# Reviewing a minibinder for an actinomycete glyoxalase

A phenylalanine on a β-strand stands out at this site on an actinomycete glyoxalase, with several side chains of an 81-residue helical minibinder gathered around it. All structures and binding outcomes here are computational estimates, and none has been measured.

Target sequence: MVSEGIGALFLETHNWGKAARFFQALGYEIEFETDHQSGQLRSKVGPPVFIAEIPEDRTPGMQLVLRIADAEAAEQQLKDLGLEGPFEPTHFGTMMTTLRDPDGRVWGLQAPLSGHTSEQA

Starting binder: SEEITEEEHKQIVSDLIIYLLEAVFLEEEPDLSKVRESLEKLAKYKGIPEEAVDSFISILEKQPDPFGIYMVIKLIYQHFN

This is the structural model for those sequences.
Amino acid sequence: MVSEGIGALFLETHNWGKAARFFQALGYEIEFETDHQSGQLRSKVGPPVFIAEIPEDRTPGMQLVLRIADAEAAEQQLKDLGLEGPFEPTHFGTMMTTLRDPDGRVWGLQAPLSGHTSEQA
Amino acid sequence: SEEITEEEHKQIVSDLIIYLLEAVFLEEEPDLSKVRESLEKLAKYKGIPEEAVDSFISILEKQPDPFGIYMVIKLIYQHFN
Repeated sequence: MVSEGIGALFLETHNWGKAARFFQALGYEIEFETDHQSGQLRSKVGPPVFIAEIPEDRTPGMQLVLRIADAEAAEQQLKDLGLEGPFEPTHFGTMMTTLRDPDGRVWGLQAPLSGHTSEQA
Repeated sequence: SEEITEEEHKQIVSDLIIYLLEAVFLEEEPDLSKVRESLEKLAKYKGIPEEAVDSFISILEKQPDPFGIYMVIKLIYQHFN
């Protein structure tokens, strides 16, 4: 198995306060808030949501991040599907890259280094 | 020059995150030399090898859109805050 599913979500909004209250009403809690109309919310289960405010004249976007259990296995699987996305190691014990799906959407991919387990995403 | 205080560290984190978010807000590319300088100070304070900073810069180089910036902000909070 290459993917462990969605590990994070990035959302844009026209109003940070309203977006945060929307998720809080659904049981999320603010994990941290920046000094610039943005922050991360987390529920008891499932991936966290990072939300950032953008100007009203732009359409809010979104990006999903897949959690990958094994970067070496993922690179092999991606090669078999005809996609390329070598992971780049970080000094935090994680590896990251992006991929474009068949419809052109860019997905984030995050995996631990071989033999190292990260419990926080 | 040698070490920063906890309060200075928190200010650098906040200023860097604000700088990155303002770049998104203004549709401008952040100055990666400035970002690297700030990350190097944070890495030194946390005792993280300076080579880790290359990983953050690589994310911004490979994904020069707002979502690359949001990823870096999340990682800054998780590892340098």

That phenylalanine is target Phe10, which faces binder helix 4. Helix 1 runs past the target loops carrying His36 and Arg58, while helix 3 meets the loop from Glu88 to Phe92. Each mutant is made from, and compared with, the working design, meaning the best so far. Substitutions are always in the binder.

## 1. I17V and I73H

Ile17 in helix 1 rests against target Thr34, and Ile73 in helix 4 against target Phe50. The mutant scores far below the starting design and has no reliable binding pose. Shortening one hydrophobic side chain and making another polar may weaken the packing, but their effects cannot be separated.

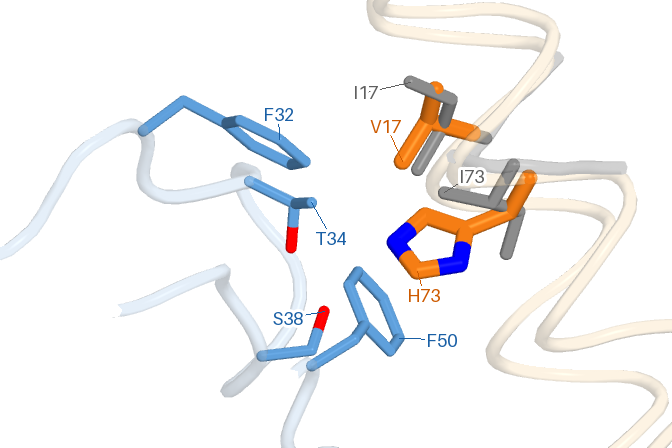
I17V and I73H overlaid on the earlier pose near target Thr34 and Phe50, with old side chains gray, new ones orange and target residues blue. Here and below, any dashes link polar atoms that lie close in one sampled model; the discussion ignores those that don't recur across predictions.

## 2. L21M and Y70W

Leu21 in helix 1 touches target His36. Tyr70 in helix 4 lies against target Phe10, Glu12, Phe50 and Ala52, and hydrogen-bonds to Glu12. The pair is predicted to be very harmful, leaving the binder's placement uncertain. Tryptophan is bulkier and lacks the hydroxyl, so it may fit poorly, though the flexible methionine could also contribute.

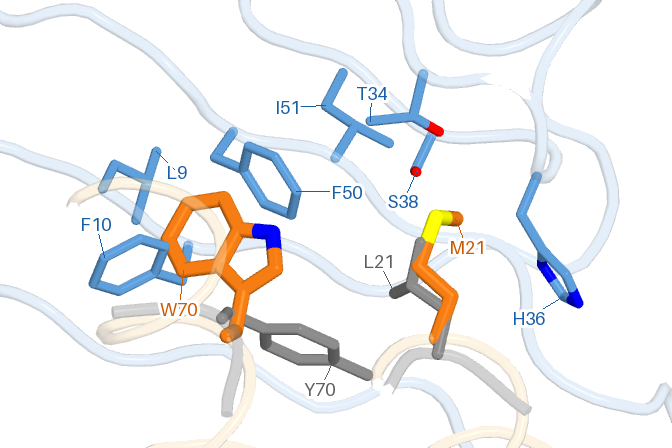
L21M and Y70W overlaid on the earlier pose near target Phe10, His36 and Phe50.

## 3. F67M and M71E

In helix 4, Phe67 spans target Phe10, Glu12, Gly61, Met62 and Gln63, while Met71 touches Phe10 and Met96. This mutant scores well below the working design, and no convincing complex emerges. Losing a broad ring and bringing a charge to a nonpolar patch are both plausible costs.

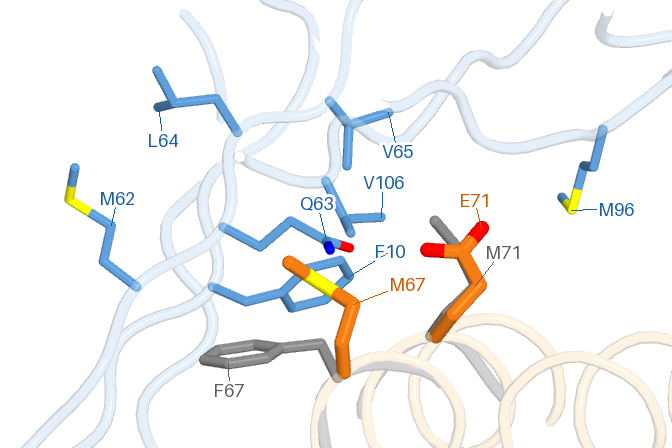
F67M and M71E overlaid on the earlier pose near target Phe10, Met62 and Met96.

## 4. M71Q

Met71, against target Phe10 and Met96, now changes alone to an amide of similar length. The substitution is predicted to be strongly harmful in this sequence. Without a dependable pose, the cause is unclear; lost hydrophobic character is one possibility.

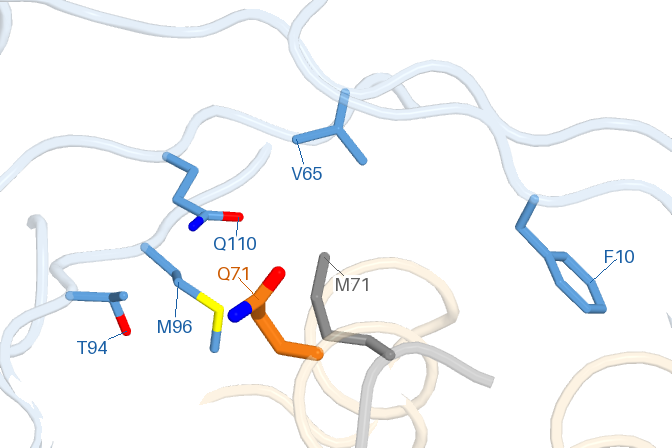
M71Q near target Phe10, Met96 and Gln110.

## 5. I17L and A52K

Ile17 contacts target Thr34, and Ala52 in helix 3 tucks against target His91 and Phe92. The result scores far below the working design, with no settled binding mode. Lysine may be too large for the space alanine occupies, although leucine's different branching could matter too.

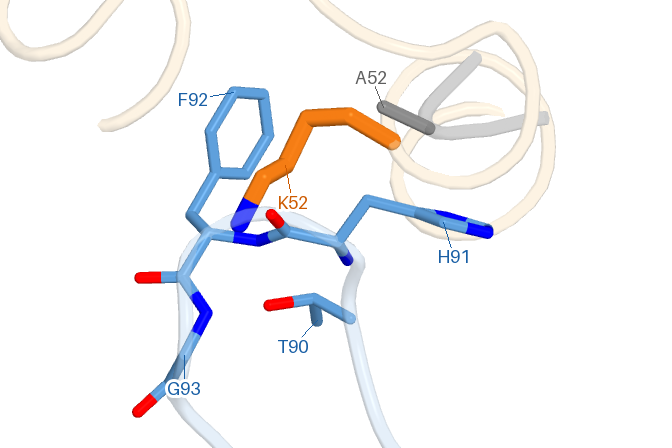
A52K overlaid on the earlier pose beside target His91 and Phe92.

## 6. F25M and F67S

Phe25 in helix 1 leans on target Ile54 and Pro55 and makes a backbone hydrogen bond with Arg58. Phe67 covers the patch beside target Phe10. Replacing both is predicted to be very harmful, and the binder cannot be placed reliably. Removing both rings probably sacrifices too much packing surface.

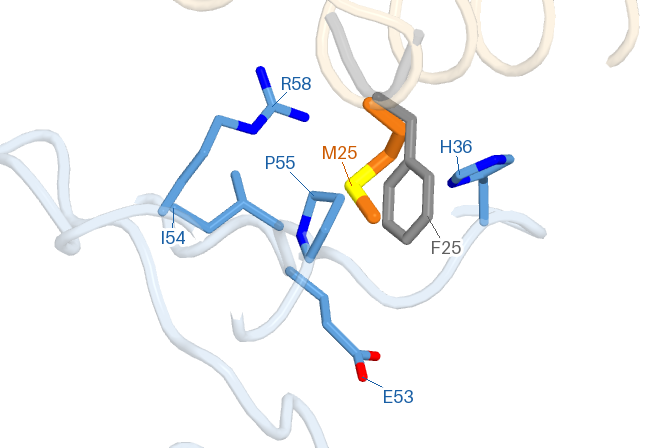
F25M overlaid on the earlier pose near target Ile54, Pro55 and Arg58.

## 7. E27Q

Glu27, in the loop after helix 1, lies against target Arg58 and forms a salt bridge with it. The substitution is predicted to be harmless but brings no gain, so it is not kept. Gln27 still touches Arg58 without the charge pairing, suggesting that the bridge is dispensable. Elsewhere, binder Met71 loses target Met96 and binder Phe80 loses target Phe92.

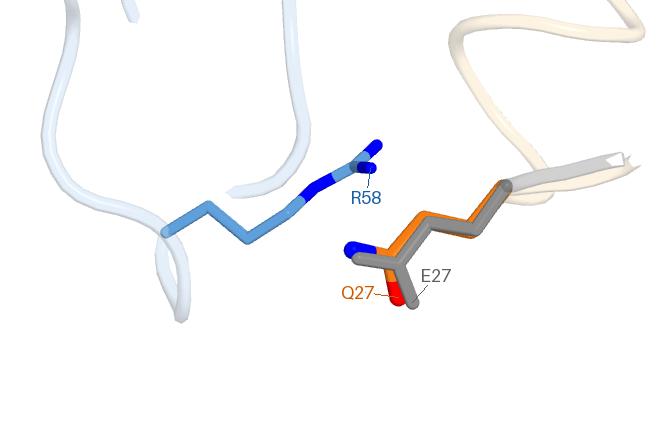
E27Q beside target Arg58.

## 8. E51Q

Glu51 in helix 3 has no consistent target contact. The mutant scores about level with the working design, which stays unchanged. Gln51 meets target His91 and gains a backbone hydrogen bond with it. Losses elsewhere may offset this: binder Ile18, Glu22 and Met71 give up target Asp35, His36 and Met96, respectively.

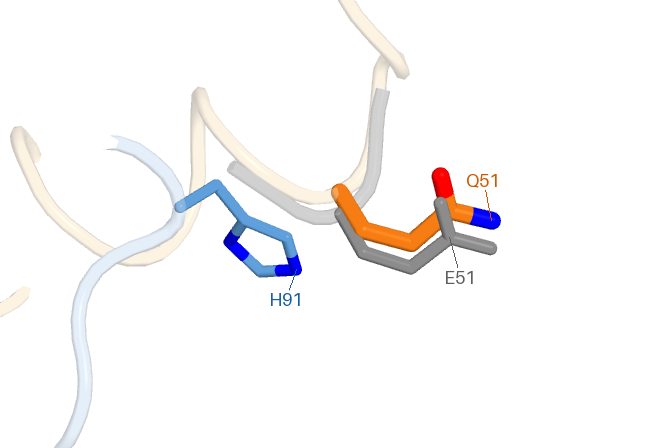
E51Q beside target His91.

## 9. E51K and Y70V

Glu51 sits at the margin of the interface, whereas Tyr70 lies between target Phe10 and Phe50 and bonds to Glu12. Together the substitutions are predicted to be severely harmful, yielding no trustworthy pose. Valine supplies neither ring nor hydroxyl, making it the likelier cause, but the charge reversal is not tested alone.

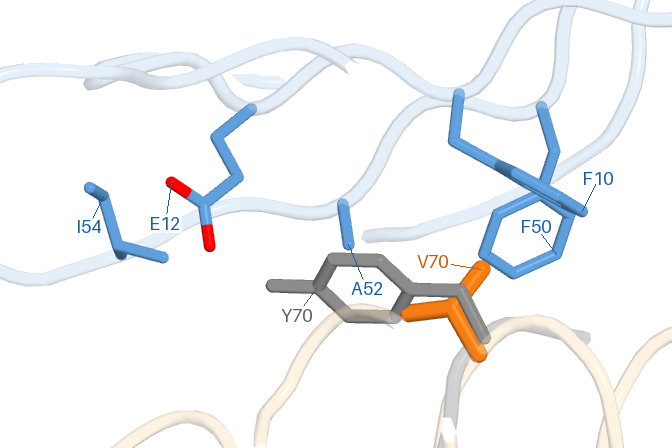
Y70V overlaid on the earlier pose near target Phe10, Glu12 and Phe50.

## 10. L21K and H79F

Leu21 rests on target His36, and His79 in helix 4 on target Phe92. This combination scores far below the working design, and its docking is unresolved. Phenylalanine seems a reasonable partner for Phe92, so partly burying lysine's charge may be the greater problem.

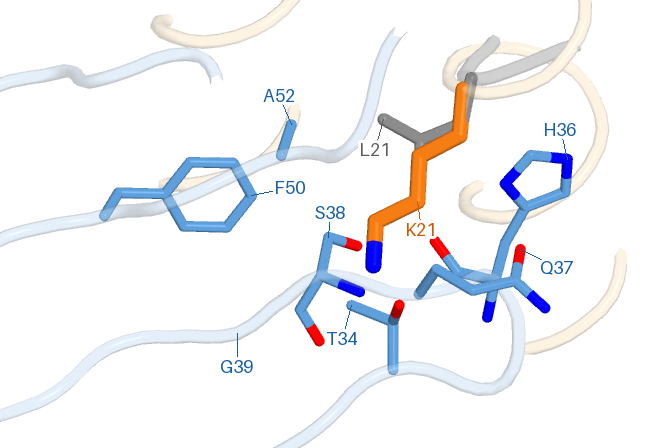
L21K overlaid on the earlier pose near target Thr34, His36 and Phe50.

## 11. L21D and Y70W

Leu21, beside target His36, becomes a short acid, and Tyr70, bonded to target Glu12, again becomes tryptophan. The prediction is strongly harmful, with no credible pose. Tryptophan is shared with mutant 2, but so is the loss of leucine, leaving either position a possible cause.

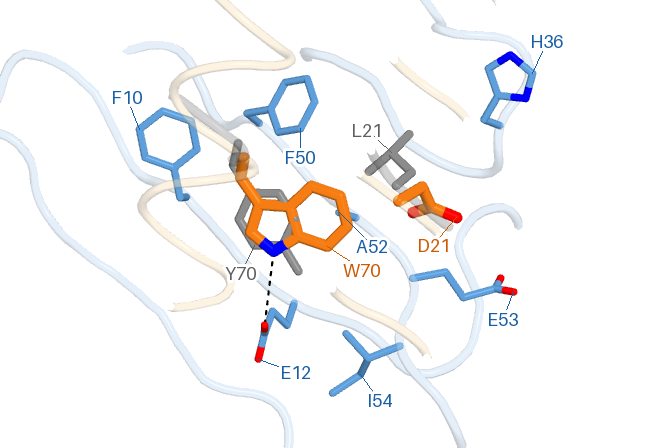
L21D and Y70W near target Glu12, His36 and Phe50.

## 12. Y70D and Y77K

Both tyrosines of helix 4 meet aromatic target residues: Tyr70 touches Phe10 and Phe50, and Tyr77 touches Phe32. The mutant scores far below the working design and finds no clear placement. Charges replace both rings, and aspartate might also repel target Glu12.

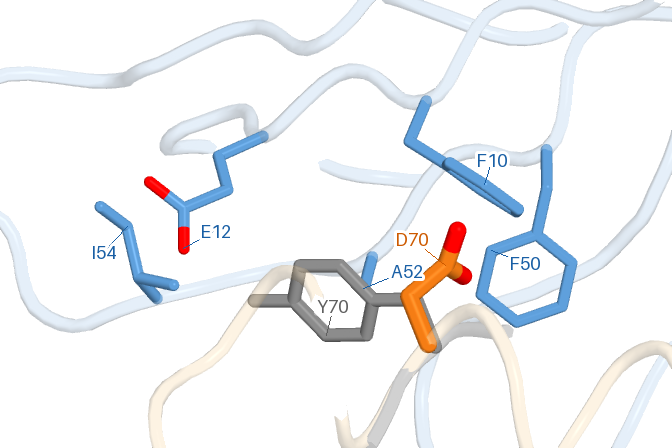
Y70D overlaid on the earlier pose near target Phe10, Glu12 and Phe50.

## 13. I18K

Ile18 in helix 1 contacts target Asp35 and His36. Lysine is predicted to be helpful, and this mutant becomes the working design. Lys18 retains only the His36 contact and forms no salt bridge with Asp35. Binder Ser14 gains side-chain and backbone hydrogen bonding with His36, and Ile17 now touches it, while Glu22 lets go. The benefit may come from helix 1 settling more closely around this histidine.

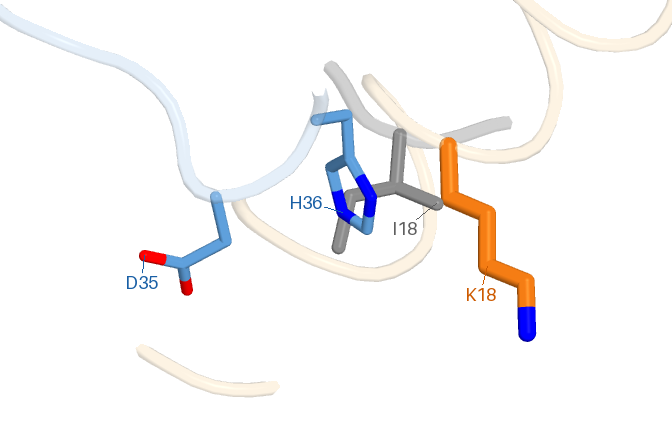
I18K beside target Asp35 and His36.

## 14. K18F and E51L

Lys18 lies along target His36, while Glu51 only grazes target His91. The mutant scores far below the new working design, without a well-defined complex. Both substitutions put hydrophobic groups at probably exposed edges, and phenylalanine might disturb the arrangement around His36.

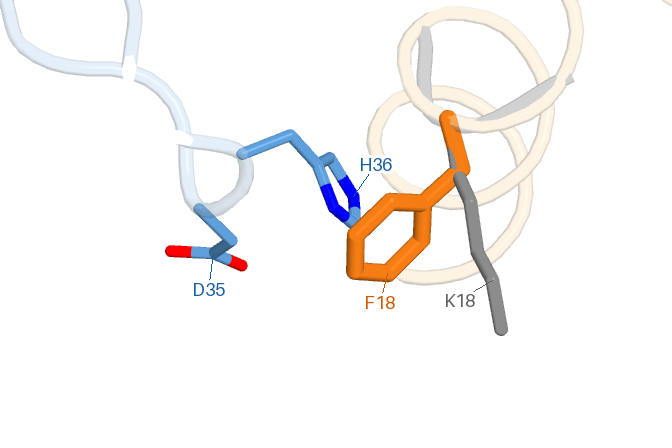
K18F overlaid on the earlier pose beside target Asp35 and His36.

## 15. E51L and Y70L

Glu51 brushes target His91, and Tyr70 joins target Glu12 to the aromatic patch of Phe10 and Phe50. These substitutions are predicted to be very harmful, and the pose is again uncertain. Hydrophobicity alone may not suffice at position 70, although E51L also appears in mutant 14 and could share the blame.

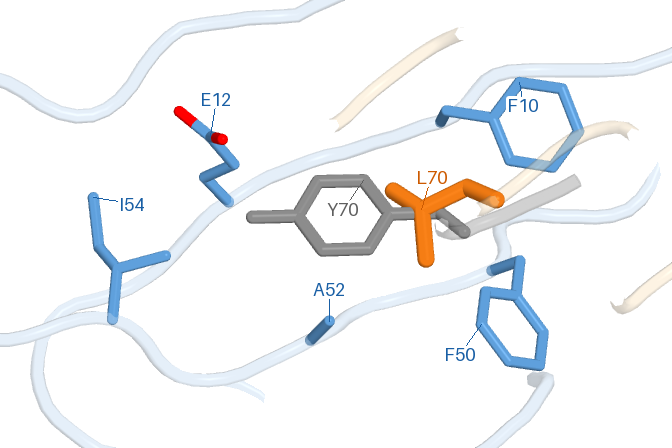
Y70L near target Phe10, Glu12 and Phe50.

## 16. Y70S and L75I

Tyr70 bonds to target Glu12 while touching Phe10, Phe50 and Ala52; Leu75, also in helix 4, meets target Met96. The mutant scores far below the working design. Ser70 still touches Phe10 and Phe50 but loses Glu12 and Ala52. Ile75 keeps Met96 and adds Phe92, while binder Ser14 loses a hydrogen bond to target His36. Serine's hydroxyl apparently cannot stand in for one held out on a ring.

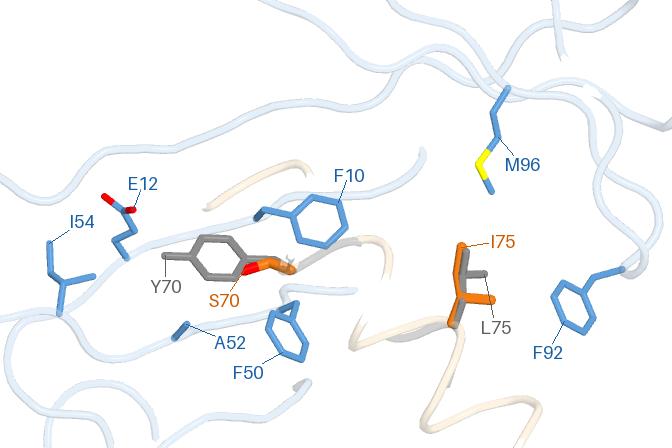
Y70S and L75I near target Phe10, Glu12, Phe50, Phe92 and Met96.

## 17. I17V and M71Q

Ile17 now touches target Thr34 and His36, and Met71 still meets target Phe10 and Met96. This pair scores above the working design, and both substitutions are carried forward. Val17 and Gln71 keep the same partners, so the contacts do not explain the gain. Each appeared earlier in a much poorer mutant, M71Q on its own. Glutamine's effect therefore seems to depend on context, perhaps Lys18, Val17 or both.

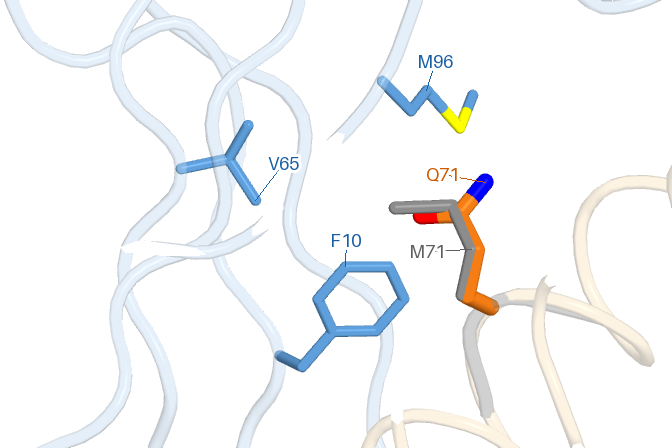
M71Q near target Phe10, Val65 and Met96.

## 18. E29K and S55D

Glu29, in the loop after helix 1, has no lasting target contact. Ser55 in helix 3 touches target Thr90 and hydrogen-bonds to His91. The pair is predicted to be helpful, and both are kept. Lys29 remains off the interface, while Asp55 lies against Thr90 and His91 and bonds to both the backbone and side chain of His91. Binder Gln71 also gains a hydrogen bond to target Gln110, and Lys62 rests against target Glu88. The carboxylate's fuller engagement of the loop is a likely reason, though E29K may contribute.

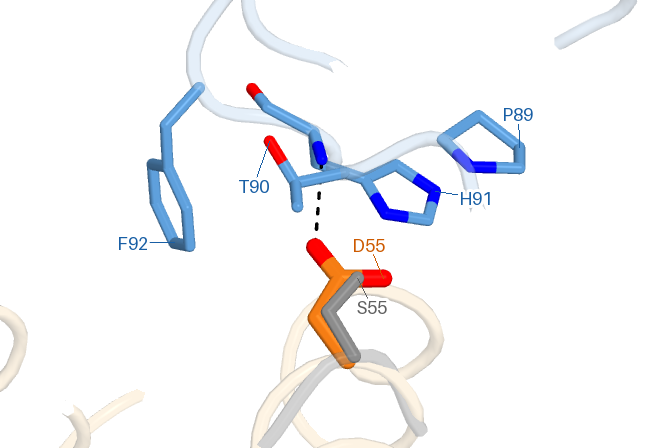
S55D beside target Pro89, Thr90, His91 and Phe92.

## The resulting design

Mutant 18 is the best overall, carrying I17V, I18K, E29K, S55D and M71Q. It scores far above the starting design, and its interface is predicted with confidence.

Final binder: SEEITEEEHKQIVSDLVKYLLEAVFLEEKPDLSKVRESLEKLAKYKGIPEEAVDDFISILEKQPDPFGIYQVIKLIYQHFN

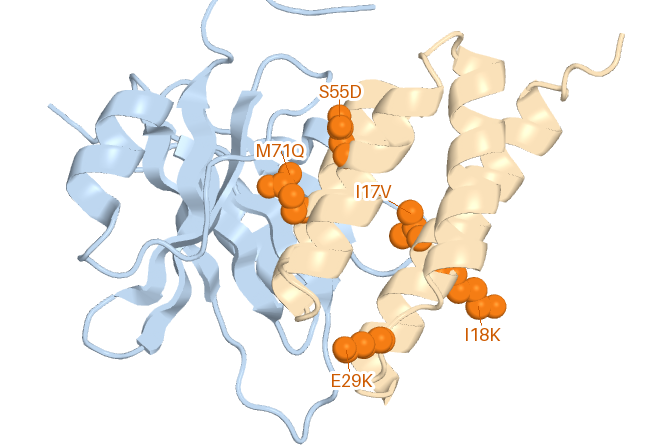
The final complex, with the target pale blue, the binder pale orange and side chains that differ from the start as orange spheres.

## What this target wants

The predictions favor an aromatic centre on helix 4: Phe67 beside target Phe10, and Tyr70 against Phe10 and Phe50 with its hydroxyl reaching Glu12. Every mutant replacing either scores far lower, though each carries a second substitution. Binder Ile73, Lys74 and Tyr77 extend this face toward target Phe50, Gln40 and Phe32. Gln71 can reach target Gln110, but scores well only alongside Val17 and Lys18.

Around target His36, the favored arrangement is a hydrogen-bonding Ser14, a small hydrophobic Val17, leucine at 21 and Lys18, the only substitution predicted to help on its own. Binder Phe25 covers target Ile54 and Pro55. At the opposite loop, the models favor a small Ala52, a hydrogen-bond acceptor such as Asp55 for target His91, and the rings of Phe56, His79 and Phe80 around target Phe92.

Neutralizing binder Glu27 or Glu51 makes little predicted difference. The results caution against removing the central rings, putting charges at hydrophobic contacts such as position 21, crowding position 52, or making positions 18 and 51 hydrophobic together.